# A nanobody on the helical face of an acylphosphatase

The binder covered a largely helical surface of the acylphosphatase from *Vagococcus acidifermentans*. Two helices presented aromatic and aliphatic side chains among lysines and glutamates, with a strand and the N-terminal loop nearby. Nothing described here was measured: all structures and effects on binding were computed.

Target sequence: MPDFPETELIAKRLIFSGNVQGVGFRQQFSLIAKKVGVTGWVRNLPDGRVESLVQGTEEKIAFLISYMQQQKRLFIRDVAEEQRDVSSELSHFSILY

Starting nanobody: QVQLVESGGGLVQAGGSLRLSCAASGSTSSISLMGWYRQAPGKQRDFLAVILSDGFSYYADSVKGRFTISRDNAKNTAYLQMNSLKVEDTAVYYCAAKKLGEYRFAYWGQGTQVTVSS

The two are predicted to dock like this:
Amino acid sequence: MPDFPETELIAKRLIFSGNVQGVGFRQQFSLIAKKVGVTGWVRNLPDGRVESLVQGTEEKIAFLISYMQQQKRLFIRDVAEEQRDVSSELSHFSILY
Amino acid sequence: QVQLVESGGGLVQAGGSLRLSCAASGSTSSISLMGWYRQAPGKQRDFLAVILSDGFSYYADSVKGRFTISRDNAKNTAYLQMNSLKVEDTAVYYCAAKKLGEYRFAYWGQGTQVTVSS
């Protein structure tokens, strides 16, 4: 059995590598995050990667990542994850520039 | 360690309906998402719908309004109700499932043929 319930909020820092900038990634990511109820933010990194902080249930975060992996206009080579503390300040989803 | 078995495919006239079922067996407590894809001859596999364990669902634009995904968690079964079928819906339909904590669909069924005739 899992160490915590599936419905518990978690937060993760995600780093996406691959062909992920200049292809509408941030806009699509934000749209789907809002639809599924994931809060946080997404931004381009100067080195060509995309960084995000996501907060939601494990299942919703997994759906969001899976949805992005299926988009034919982009290619995600790798997703690095790091656990973060949940924050009540993350009440919506934003694109950071 | 998870097996997915689709059923309910077949031949149907355009405008008709079919309901597909996907029964999961084995280590099913690790399944988080269930979904449906299809592949027509000579085309890439296309996403259709996904459903989460809490009932949240999401649809490809091409089937929104005509297809409905649902899930019976007690039976570890997902369903795809397909209404107003068109000839272009002809394809092999695949059930897929994700393991908790993974981003790829780890489990796939063998597929069920749906043929829509005019």

Residues are numbered sequentially along each chain, without an antibody numbering scheme. All edits were made in the binder, and each mutant was compared with the parent sequence, meaning the best design up to that point.

## CDR3 and CDR1 beside the helices

Applied to the starting binder, Y103D was predicted to be detrimental to binding. In CDR3, Y103 had rested against the target's A62, I65 and E81 and hydrogen-bonded to E81. The mutant could not be placed reliably on the target. Aspartate removed the ring and probably brought a negative charge near that glutamate.

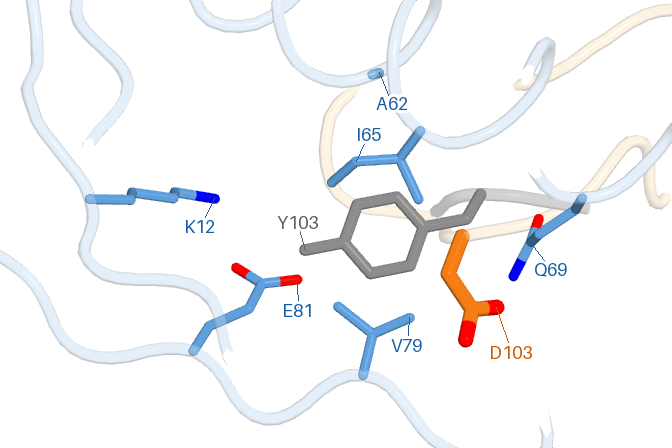
Y103D, laid onto the earlier pose near target A62, I65 and E81, with the old side chain gray, the new one orange and target residues blue. In every panel, a dashed line is a polar contact in that particular model; the text follows the consensus of the predictions, so the two can differ.

The S30F mutant was predicted to bind more strongly than the parent sequence, and took its place. Neither serine nor phenylalanine at this CDR1 position touched the target consistently, so the contacts did not explain the gain.

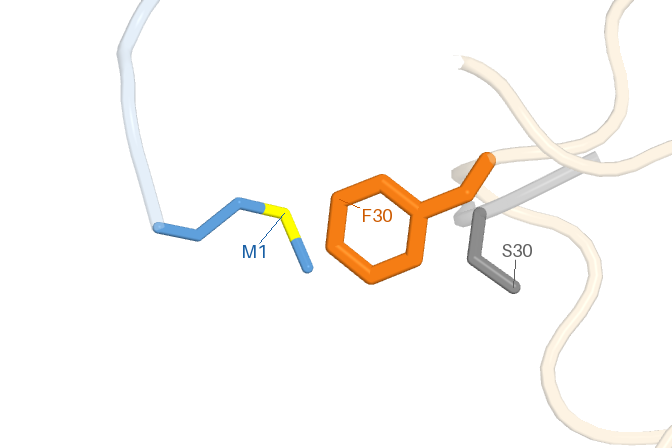
S30F, with target M1.

## CDR2 across the two helices

The predicted effect of S53H on binding was essentially null. Binder S53 had hydrogen-bonded to target E6 and E59. Histidine kept the bond to E6 and the backbone bond to E59, gave up the side-chain bond to E59, and leaned against F4. Binder L100 also reached target F4 and P5, while binder S32 left E59. Gains and losses apparently balanced, and the edit was set aside.

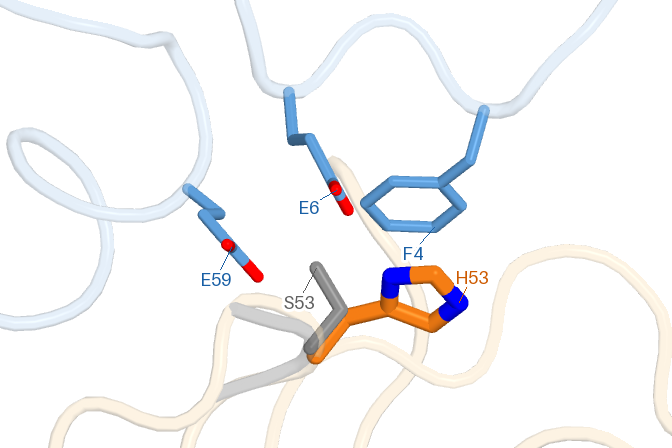
S53H, with target F4, E6 and E59.

L52H was predicted to be highly detrimental to binding. The leucine had lain against target E59, K60 and F63, whereas the mutant had no dependable binding mode. A flat, polar imidazole was probably a poor partner for the phenyl ring and the carbon stems of the two charged residues.

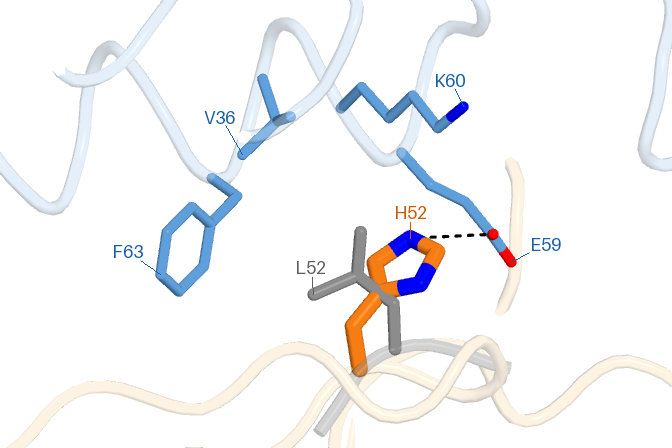
L52H, with target V36, E59, K60 and F63.

The double mutant D54I/Y58A was expected to bind far less strongly than the parent sequence. Binder D54 had sat near the like charge of target E59, while Y58 had spanned I32, K35, F63 and Y67. No convincing complex emerged. Losing that broad aromatic contact plausibly outweighed any relief of repulsion, although neither edit was tested alone.

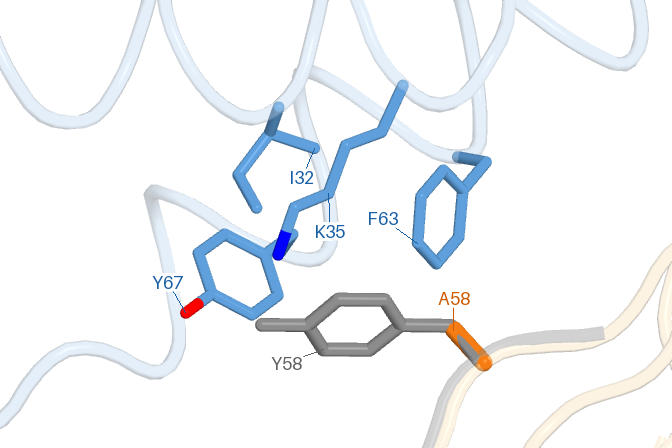
Y58A, laid onto the earlier pose, with target I32, K35, F63 and Y67.

## The flanks of the A62–Q70 stretch

For Y103W, the computed effect on binding was unfavorable. In the parent sequence, the tyrosine had contacted target A62, I65, Q69 and E81; with tryptophan, the binder's position became uncertain. Since both a small acid and a larger aromatic had fared worse, this site seemed to suit tyrosine's particular size and shape.

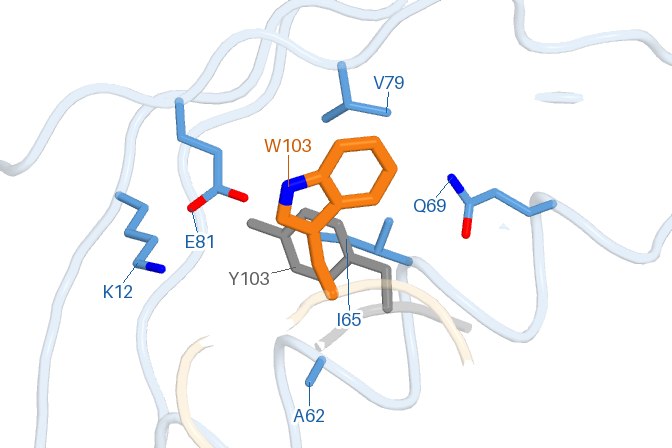
Y103W, with target A62, I65, Q69 and E81.

In CDR2, V50H was predicted to be severely detrimental to binding. The valine had made a nonpolar contact with target F63, and the mutant did not dock convincingly. Histidine, being larger and more polar, may have fitted poorly against that ring.

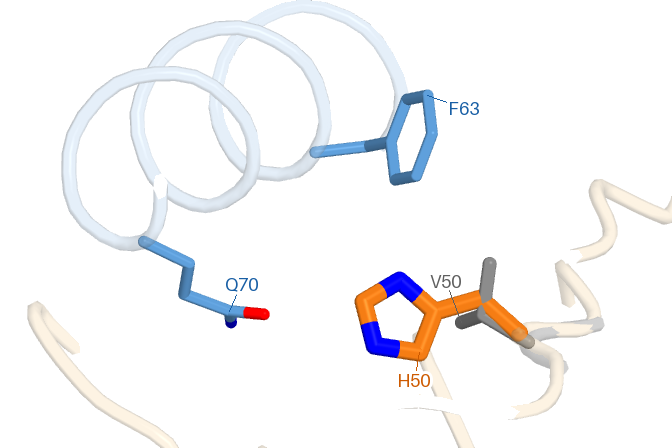
V50H, laid onto the earlier pose, with target F63 and Q70.

The V50N/S53L mutant was modelled as binding much less strongly than the parent sequence, and no reliable pose was found. Asparagine replaced the valine beside target F63 with a polar amide, while leucine removed the hydroxyl that had served E6 and E59. Either edit could have been responsible.

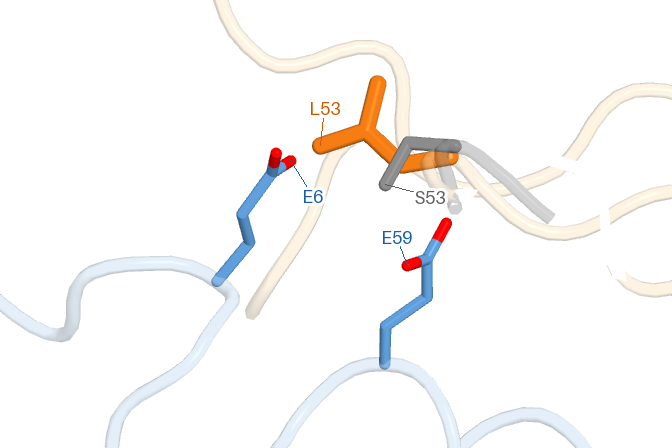
S53L, laid onto the earlier pose, with target E6 and E59.

The predicted effect of V50Y was unfavorable, though less so than that of V50H. An aromatic ring might have paired with target F63 in place of valine, but the mutant had no well-defined complex. Together, the edits at position 50 suggested a need for a side chain that was both compact and nonpolar.

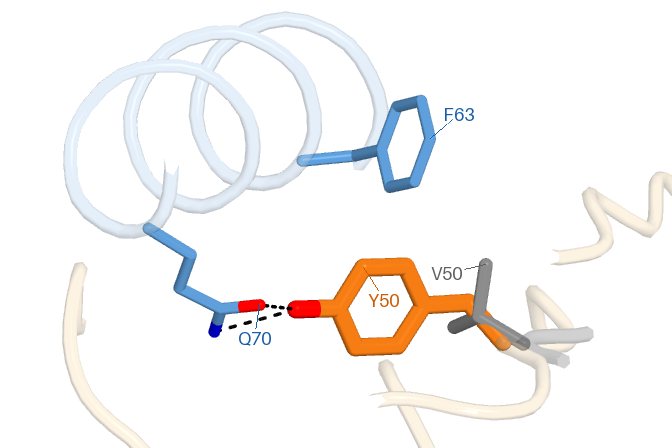
V50Y, with target F63 and Q70.

## The patch from K35 and V36 to E59 and F63

F56L was predicted to be strongly detrimental to binding. This CDR2 phenylalanine had bridged the two helices, touching target K35, V36 and F63. With leucine, no trustworthy pose remained. Hydrophobicity alone was apparently insufficient, perhaps because the patch required the reach and flat face of a ring.

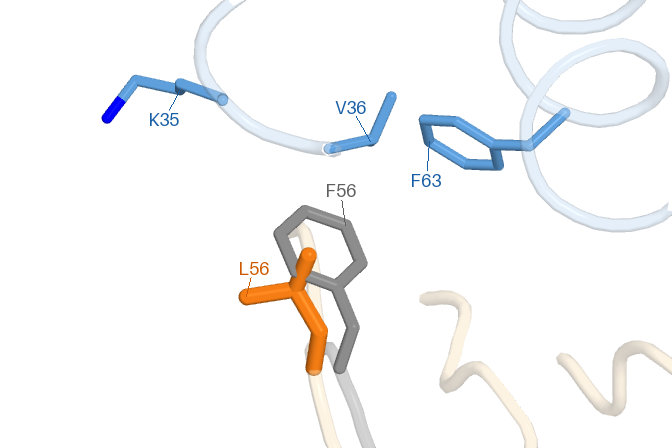
F56L, with target K35, V36 and F63.

The F56S/G101I mutant was expected to bind far more weakly than the parent sequence and could not be positioned with confidence. Serine removed the ring from target K35, V36 and F63. Isoleucine added a branched side chain in CDR3, where the backbone of G101 had hydrogen-bonded to target E58. Their contributions could not be separated.

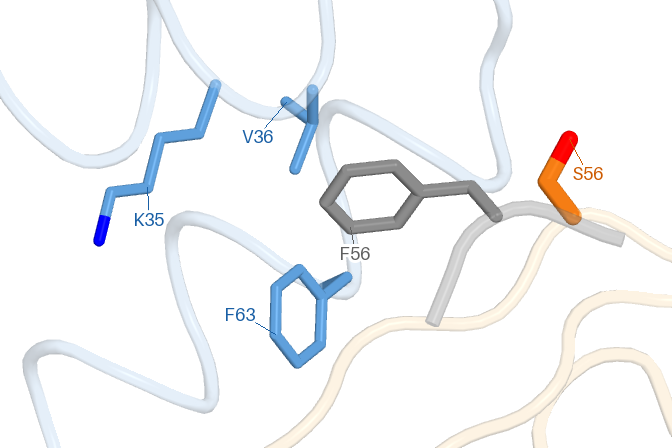
F56S, with target K35, V36 and F63.

For L33I combined with S53H, the computed effect on binding was favorable, and this mutant became the parent sequence. In CDR1, L33 had touched target E59 and F63, whereas isoleucine touched only F63. H53 lost the serine's side-chain hydrogen bonds to E6 and E59, kept the backbone bond to E59 and lay against F4. The backbone of binder D54 also bonded to E59, binder L100 reached F4, and binder S32 lost contact with E59. Because S53H alone had been neutral, L33I probably mattered, either by itself or in concert with the histidine.

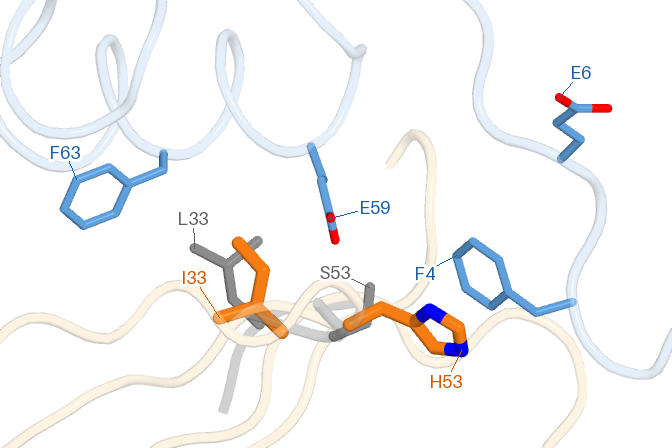
L33I and S53H, with target F4, E6, E59 and F63.

Applied together, F56T and Y103F were predicted to be highly detrimental to binding, and left the pose unresolved. Threonine replaced the ring on target K35, V36 and F63, and phenylalanine lacked the hydroxyl with which Y103 had bonded to E81. Given the result for F56L, the edit at position 56 might have sufficed, so the hydroxyl's value remained unknown.

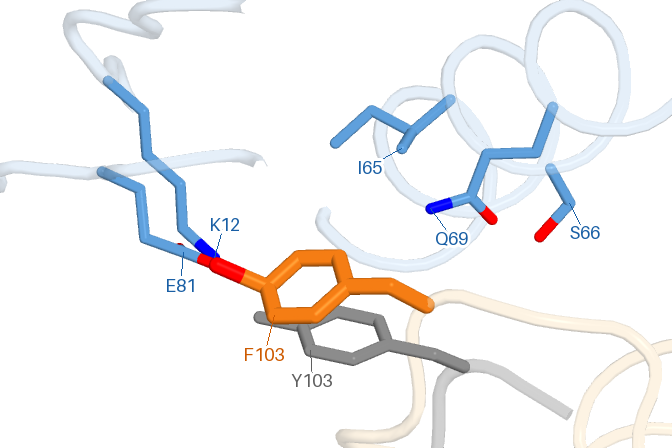
Y103F, with target I65, S66, Q69 and E81.

## The CDR2 and CDR3 loops

The G101F mutant was predicted to bind much less strongly than the parent sequence. Glycine had offered its backbone to target E58, and the mutant had no stable placement. Like the earlier isoleucine, phenylalanine may have crowded this close approach or disfavored a loop conformation open to glycine.

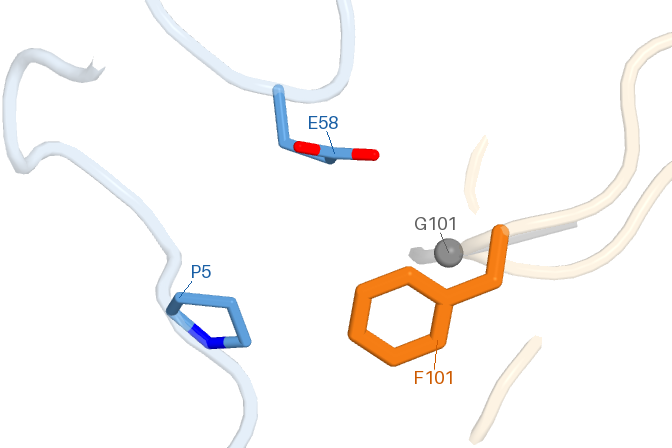
G101F, with target P5 and E58.

The modelled effect of F56P on binding was strongly unfavorable, with no credible complex. Proline could hardly have matched the ring's span across target K35, V36 and F63, and it also constrained the backbone. The loss of the aromatic ring was common to every edit at this position.

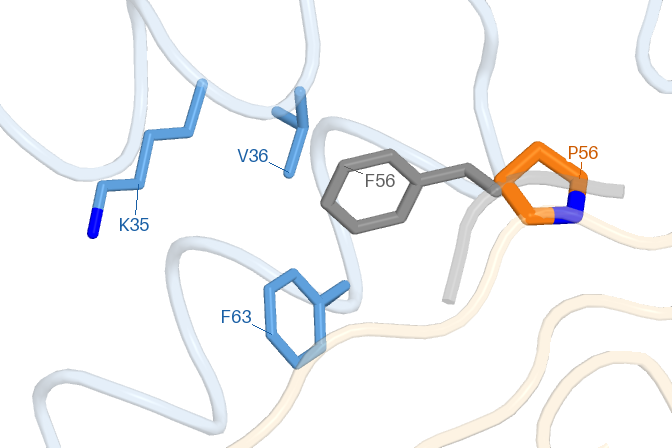
F56P, with target K35, V36 and F63.

F105I was predicted to be highly beneficial for binding, and was carried forward. Neither side chain at this CDR3 position held a lasting contact with the target. Elsewhere, binder S32 met target F4, I33 met A62, and Y103 met E58 while losing its hydrogen bond to E81. The smaller residue may have let CDR3 settle differently, but the contacts gave no direct explanation.

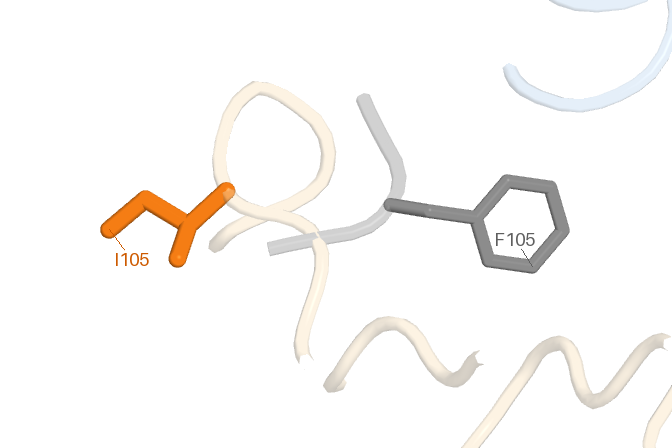
F105I, with the old binder laid onto the new pose and no target residue close enough to be drawn.

## The whole interface

The best design carried S30F, L33I, S53H and F105I. It had a confidently modelled interface and was predicted to bind far better than the starting nanobody.

Final sequence: QVQLVESGGGLVQAGGSLRLSCAASGSTSFISIMGWYRQAPGKQRDFLAVILHDGFSYYADSVKGRFTISRDNAKNTAYLQMNSLKVEDTAVYYCAAKKLGEYRIAYWGQGTQVTVSS

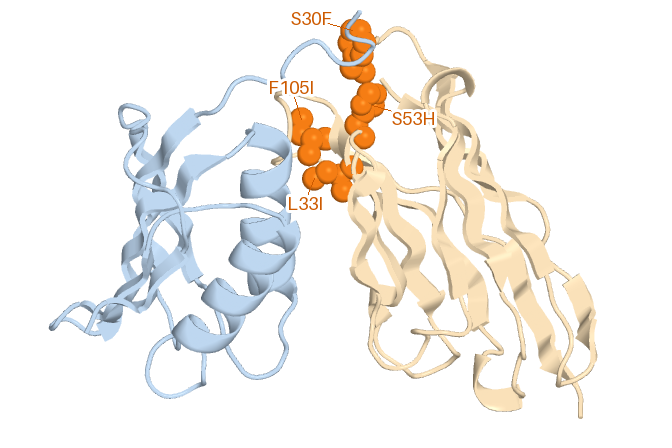
The final complex, with the target pale blue, the binder pale orange and the side chains that differ from the start as orange spheres.

The predictions favored a nonpolar cluster around target F63: a compact valine at binder position 50, aliphatic residues at 33 and 52, and an aromatic ring at 56 reaching K35 and V36. Y58 extended the cluster to target I32 and Y67, although it was only edited as part of a pair. In CDR3, they favored glycine at 101, tyrosine at 103, and isoleucine over phenylalanine at 105, away from the target.

At the rim of the final model, binder F30, S32, H53 and L100 gathered around target F4, and S32 and the H53 backbone hydrogen-bonded to E59. Binder Y37 bonded to target Q70, while binder D46, D54 and R104 formed salt bridges with K72, K60 and E81, respectively. The individual worth of those salt bridges was not established.

The predictions argued against polar or bulky residues at 50, histidine at 52, loss of the ring at 56, large side chains at 101, and aspartate or tryptophan at 103. They favored preserving the fit around F63 while adjusting the residues at its margins.